Scientist: A tryptophan lies among the hydrophobic strand residues at this site on the Surface-adhesin protein E-like domain-containing protein from Kingella. What suits a minibinder here?

The target is: MKSMKWLVWAMAAGLLAACAKPSPENKVVLDAQGSWRSVGKLHGGNMEVFYDTGSLQKQGNTVSLRSRLVVRDMDKEPYLETPHFKIAVNEWQMNCRGNTVRVTSSHFFDSKKQLLAKHEYSAQDTAAAKPQPDTPAQSLWQAACNGGK

The starting binder is: MSKEEFKKKVLSNVLKELNPEFADKVEKMSIKEIEKKIAENLKEDKTRVKIFNEDGDFLYSAKLTKKSPKGVKISGVGPPIFLAEGDIKVKVE

Here is the predicted structure of the unmutated complex.
């Protein structure tokens, strides 16, 4: 029997041990996945806004979609009770005729794309409101309702 | 502003809404002092803070939980995307 076959088996066993890793990252990656298209930067370039082209659903004047926010300096984005996040993924309901937006959920991720927190907003938590200047809501509404203008 | 500065801004406006005598005092108070005074002035059936911008547009609501006579906890993971740099208004419900 040739001794070289034993060396090959030892190397294969070592490679298998190095690849055996639990996968909490796989769940977090799936939650952050999407076909992300940029709709611009805000806050002096501190935040880039994306929407998920595969999530866009239109029914008459109503639109639903997922967004992704990527922040550069996490300390410059002050929000109440949010974690110190690098990435936020939100779900939206919008009205293109009524010029309104409502956030229905948020998922927050760190710089390693690990889930920090998630929240689903009831009607008591958020309401449909006019999108405000220099906010992701306005950029997303323009992309969804006004052809990116 | 930082997250702590915004949290203090919200809590200061809550305390001023509950008891206007604190209007000139809140700037010198710590967050813990403000939370304690909110707990002392908060009626039991009040559990929410609605947060509005200067123009009166609703931003979102947070929950108030009275932990003890010593303070309250404000909670609710707000959407990260609606903060205005201007003043806010609150309504306690």

Colleague: Every structure and binding outcome here comes from computation, not measurement. Each step makes replacements in the current lead, the best binder so far.

Scientist: What does I51F+F58Y+P79I do?

Colleague: It is disfavored by the calculation. Originally, strand residue Ile51 grazes target Leu80, while loop residues Phe58 and Pro79 meet target Asp125 to Ala127, and Val103 and Tyr121, respectively. The variant has no reliable pose to explain the loss.

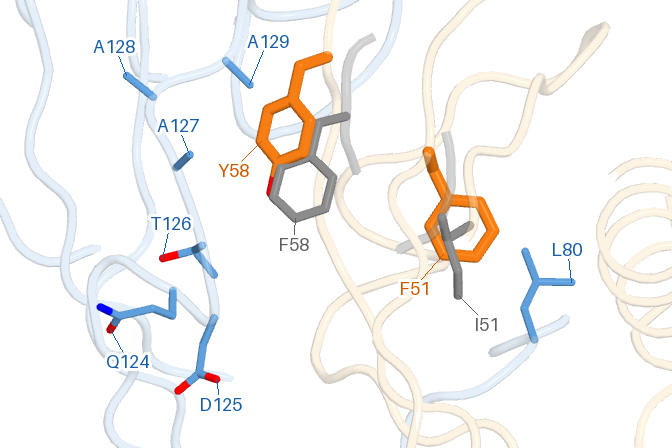
F58Y+I51F, with old side chains gray and new ones orange, near target Leu80 and Gln124 to Ala129 in blue. The close-ups each come from a single predicted structure, whose polar contacts are dashed; the text counts only contacts that most of the models share.

Scientist: And K3V+K7Y+F58T?

Colleague: That is expected to be a much weaker binder, with uncertain placement. In the starting helix, Lys3 hydrogen-bonds to target Thr82's backbone and Lys7 pairs with target Glu81. Losing those amines may contribute.

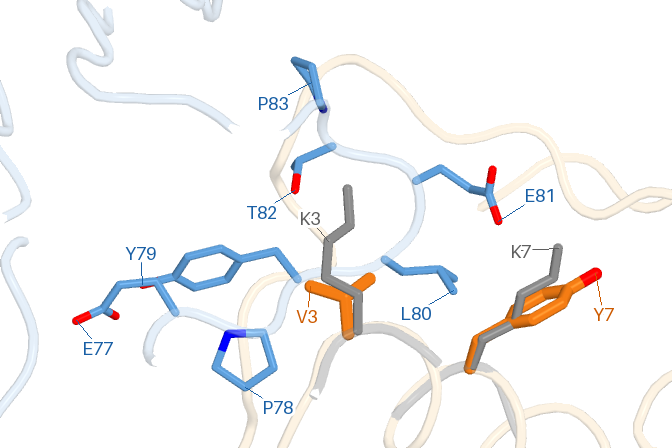
K3V+K7Y, overlaid on the earlier pose, near target Glu81 and Thr82.

Scientist: What about N53S+F58I+P79F?

Colleague: It is computed to be unfavorable. Binder Phe79 reaches target Leu69, Tyr79 and Phe108, and Ile58 meets target Ala129, while Ser53 makes no lasting contact. Binder Arg48 and Ser61 lose hydrogen bonds, which may outweigh the new packing.

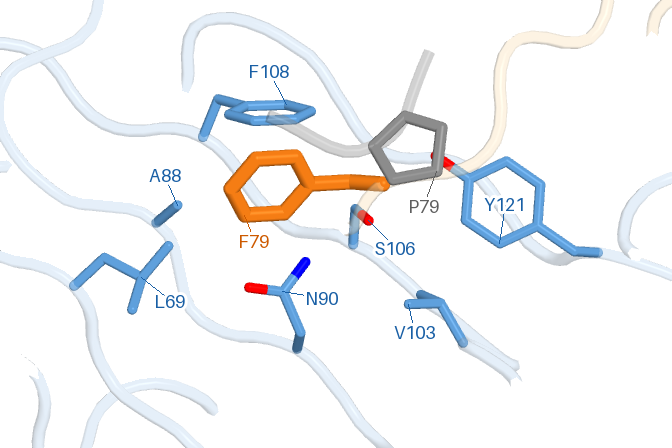
P79F among target Leu69, Asn90 and Phe108.

Scientist: How does M1V+K7Y+I81F fare?

Colleague: The calculation disfavors it. Beforehand, Met1 rests on target Pro78, and loop residue Ile81 on target Trp92, Val103 and Pro136. Tyr7 cannot keep the salt bridge, but without a dependable pose the cause stays open.

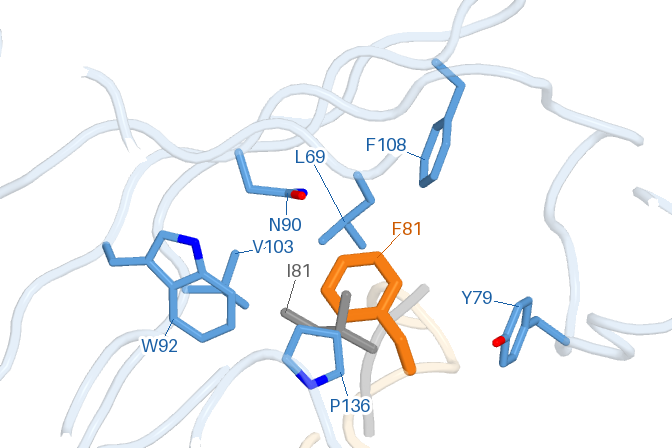
I81F near target Trp92, Val103 and Pro136.

Scientist: And K3E+F58Y+P80V?

Colleague: A weaker binder is expected. The original Pro80 lies against target Tyr79, Phe85 and Phe108. Valine might loosen that binder loop, and Glu3 reverses a charge, but the variant cannot be placed reliably.

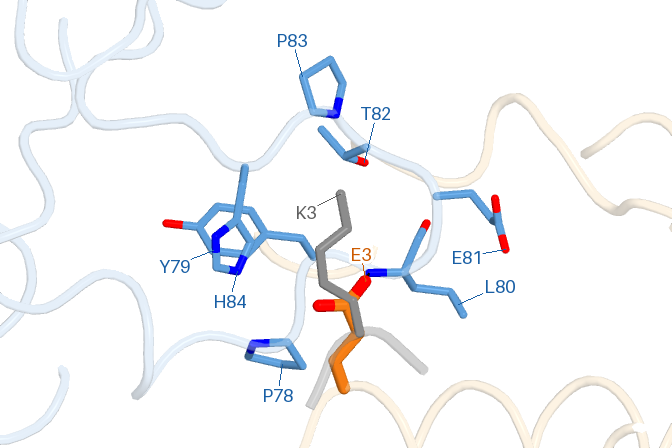
K3E near target Glu81 and Thr82.

Scientist: What happens with G78L+P80F?

Colleague: It is computed to be unfavorable, with an unresolved pose. Binder Gly78 had shared a backbone hydrogen bond with target Leu80. Two bulkier residues could distort a loop shaped by glycine and proline.

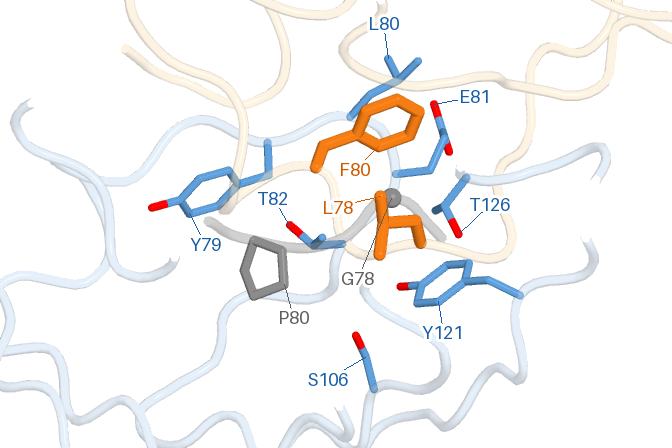
G78L+P80F, overlaid on the earlier pose, near target Tyr79, Leu80 and Tyr121.

Scientist: And F82N?

Colleague: This is favored by the calculation and becomes the current lead. Loop residue Phe82 had no stable partner. Asn82 hydrogen-bonds to the target backbone at Lys130 and Gln132 and nestles against target Pro131 and Ala137. An amide can satisfy backbone groups that a phenyl ring cannot, which probably explains the gain.

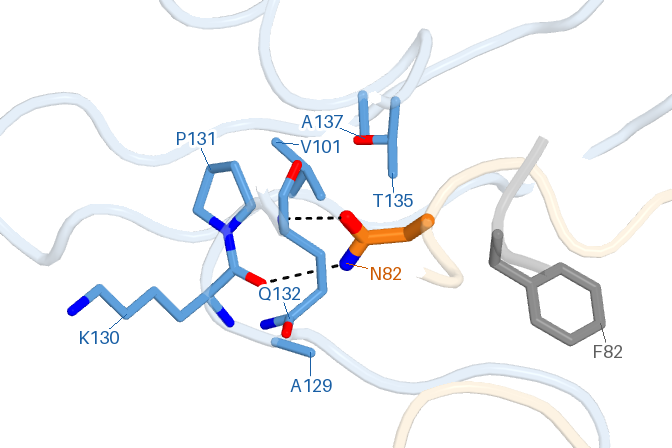
F82N beside target Lys130, Pro131 and Gln132.

Scientist: What does F6D do?

Colleague: It is expected to be a far weaker binder. Helix residue Phe6 covers target Pro78 and Leu80. No trustworthy pose emerges, but a short, charged side chain presumably suits this nonpolar patch poorly.

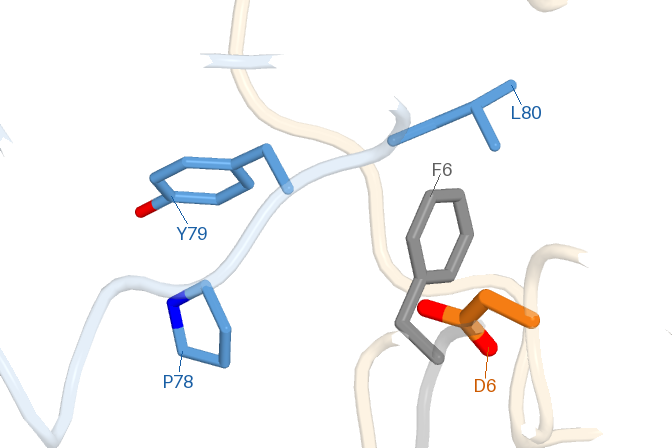
F6D beside target Pro78, Tyr79 and Leu80.

Scientist: How about K3S+F58Y+I81F?

Colleague: A stronger binder is expected, so all three carry forward. Ser3 bonds to target Glu77's backbone, giving up lysine's contacts with target Asp75 and His84. Where Phe58 met only target Ala127, Tyr58 spans target Ala127 to Ala129 and pairs backbones with Lys130. Phe81 keeps isoleucine's contacts with target Trp92 and Val103. Two of these replacements appeared in losing combinations, so context seems to matter, and none earns sole credit.

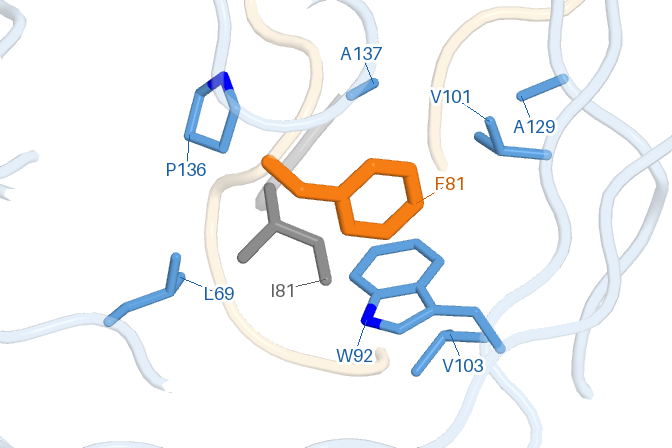
I81F near target Trp92, Val103 and Ala137.

Scientist: And S2T?

Colleague: It is computed to be about neutral and is not kept. Ser2, at the binder's tip, has no persistent contact, and threonine only brushes target Asp75, Glu77 and Pro78.

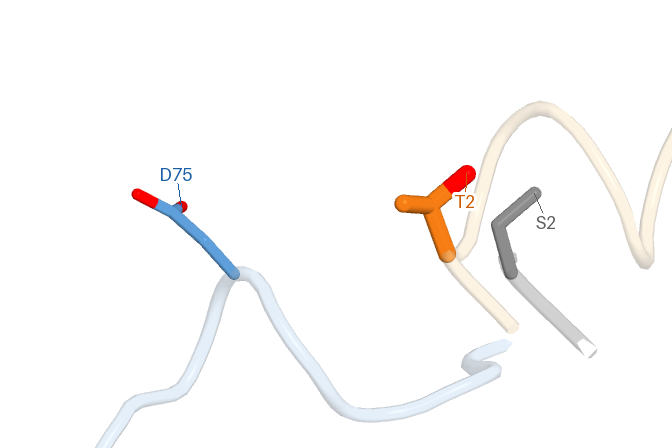
S2T near target Asp75.

Scientist: What about V77P+L83P?

Colleague: The calculation disfavors this pair of loop replacements. Position 77 keeps target Tyr121 and trades Asp125 for Thr126, while position 83 leaves target Pro78. Binder Lys63 loses its salt bridge and Gly78 a backbone bond, so the prolines may restrict the loop awkwardly.

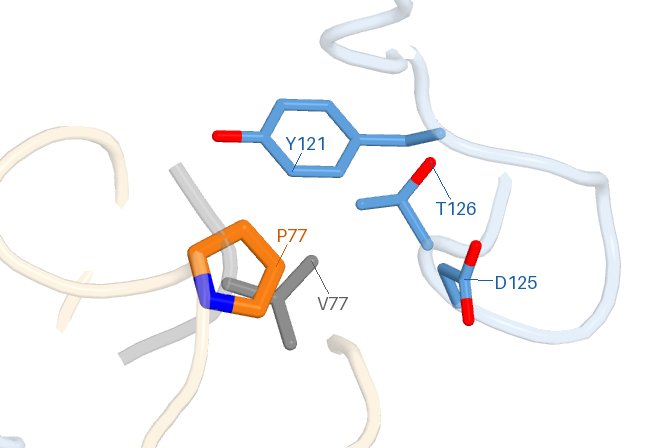
V77P beside target Tyr121, Asp125 and Thr126.

Scientist: And R48N+P79L?

Colleague: That is computed to be highly unfavorable, and the binder shifts. Strand residue Arg48 had bonded to target Gln124 and paired with Asp125, whereas the shorter, neutral asparagine holds neither. Position 79 leaves target Leu69, Phe85, Asn90 and Phe108 for Tyr121 and Thr126. Either change could be responsible.

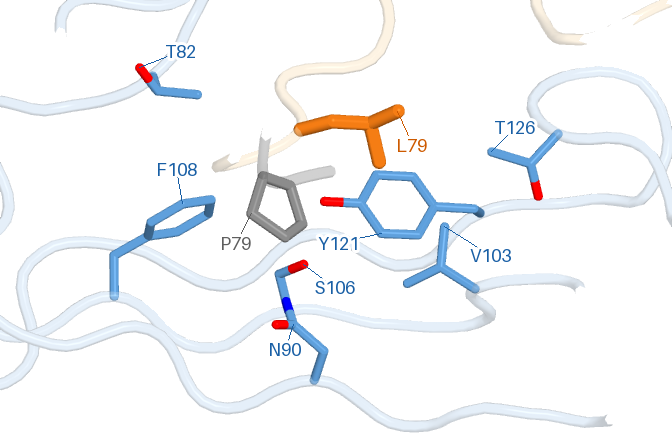
P79L near target Phe108, Tyr121 and Thr126.

Scientist: How does S3W+D57Y fare?

Colleague: It is strongly disfavored by the calculation. Trp3 lies across target Pro78, Leu80 and Glu81 but lacks serine's hydrogen bond. Loop residue Tyr57 touches target Lys130 without aspartate's salt bridge. The pose moves and binder Lys7 and Lys63 lose their bridges too, suggesting that added bulk compensates poorly for these polar links.

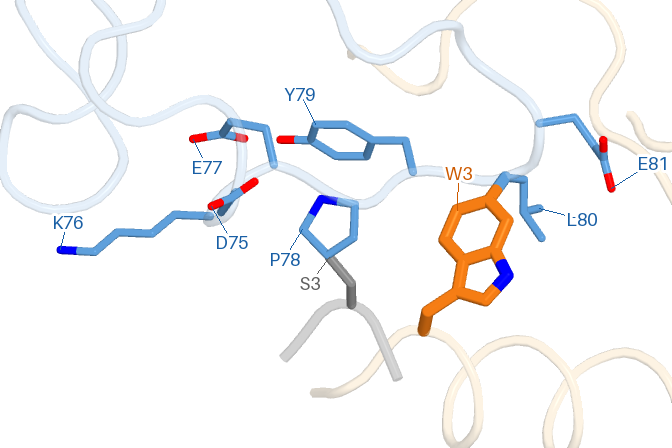
S3W near target Glu77, Pro78 and Leu80.

Scientist: What does S75W do?

Colleague: Predicted binding is essentially unchanged, so serine stays. This strand position trades a backbone bond with target Leu80 for packing against target Glu81, perhaps an even exchange.

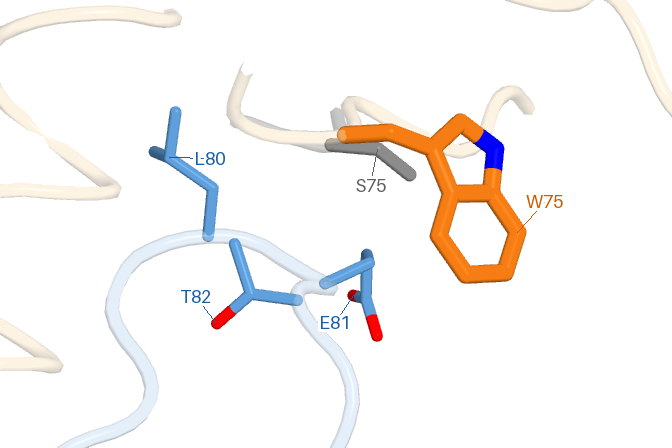
S75W beside target Leu80, Glu81 and Thr82.

Scientist: And D57R+F81I?

Colleague: A much weaker binder is expected, in a shifted pose. Arg57 loses target Lys130, plausibly through charge repulsion. Ile81 retains target Trp92 but loses Val103 and the backbone bond to Ala137. Isoleucine made those contacts in an earlier lead, so the charge reversal is suspect, though not isolated.

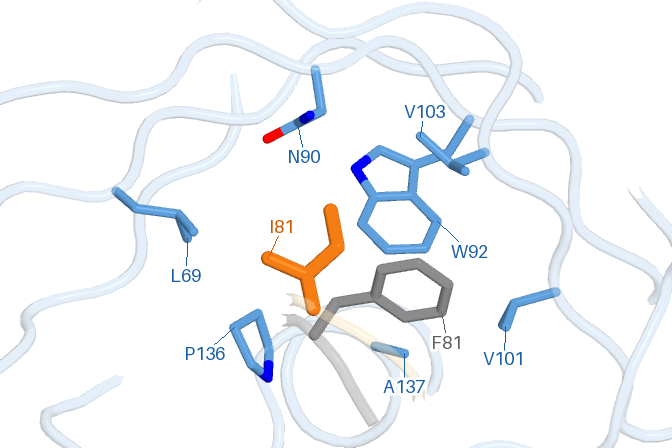
F81I near target Trp92, Val103 and Ala137.

Scientist: What about S61T+P80L?

Colleague: It is computed to be favorable and becomes the current lead. Binder Pro80 touched only target Phe85, while leucine also reaches target Leu69 and Phe108. Strand position 61 stays in marginal contact near target Asp125. Fuller hydrophobic packing is a plausible reason, although the replacements come together.

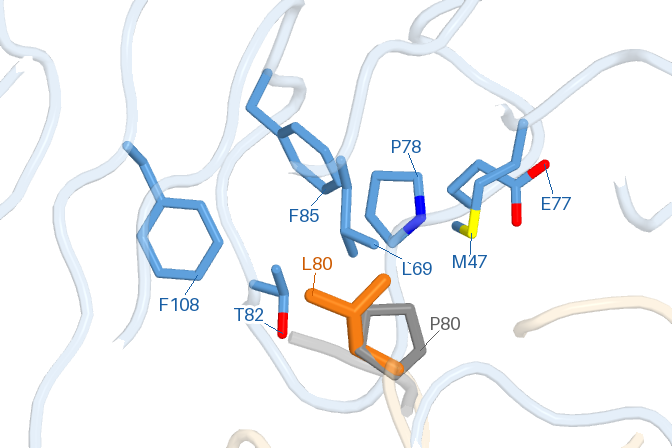
P80L among target Leu69, Phe85 and Phe108.

Scientist: And Y58F+F81Q+N82F?

Colleague: The calculation strongly disfavors it and gives no credible pose. Binder position 58 loses a hydroxyl, 81 loses its ring against target Leu69 and Trp92, and 82 loses the amide that bonds to the target backbone. Reversing F82N probably contributes.

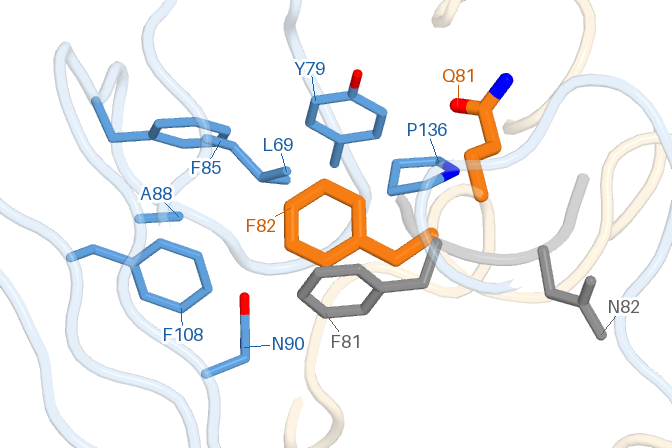
F81Q+N82F with target Leu69, Asn90 and Pro136.

Scientist: Which design comes out best overall?

Colleague: The one carrying K3S+F58Y+S61T+P80L+I81F+F82N. It is expected to be a far stronger binder than the start, with a confidently predicted interface.

Its sequence is: MSSEEFKKKVLSNVLKELNPEFADKVEKMSIKEIEKKIAENLKEDKTRVKIFNEDGDYLYTAKLTKKSPKGVKISGVGPLFNLAEGDIKVKVE

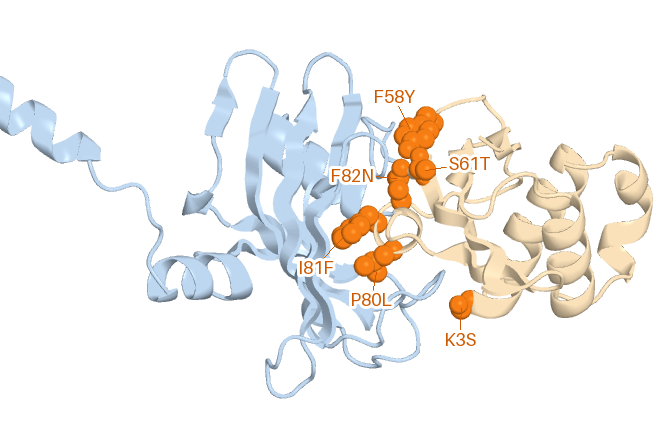
The final complex, with the target pale blue, the binder pale orange and side chains that differ from the start as orange spheres.

Scientist: So what does this target want from a binder?

Colleague: The predictions favor a loop that combines hydrophobic packing with backbone recognition. That means leucine at binder position 80 against target Leu69, Phe85 and Phe108, phenylalanine at 81 against target Trp92, and asparagine at 82 bonding to the target backbone at Lys130 and Gln132. Only the asparagine's benefit is seen in isolation.

Around that loop, they favor binder Phe6 on target Tyr79 and Leu80, a small hydrogen-bonding residue at position 3, and Tyr58 along target Ala127 to Ala129. Charges are matched, with binder Arg48 and Lys63 facing target Asp125, and binder Asp57 facing target Lys130.

They argue against aspartate at binder position 6, and against the combinations that remove those salt bridges, replace binder Pro79 or add prolines to its loop. Enlarging binder positions 2 and 75 brings no computed gain in these steps.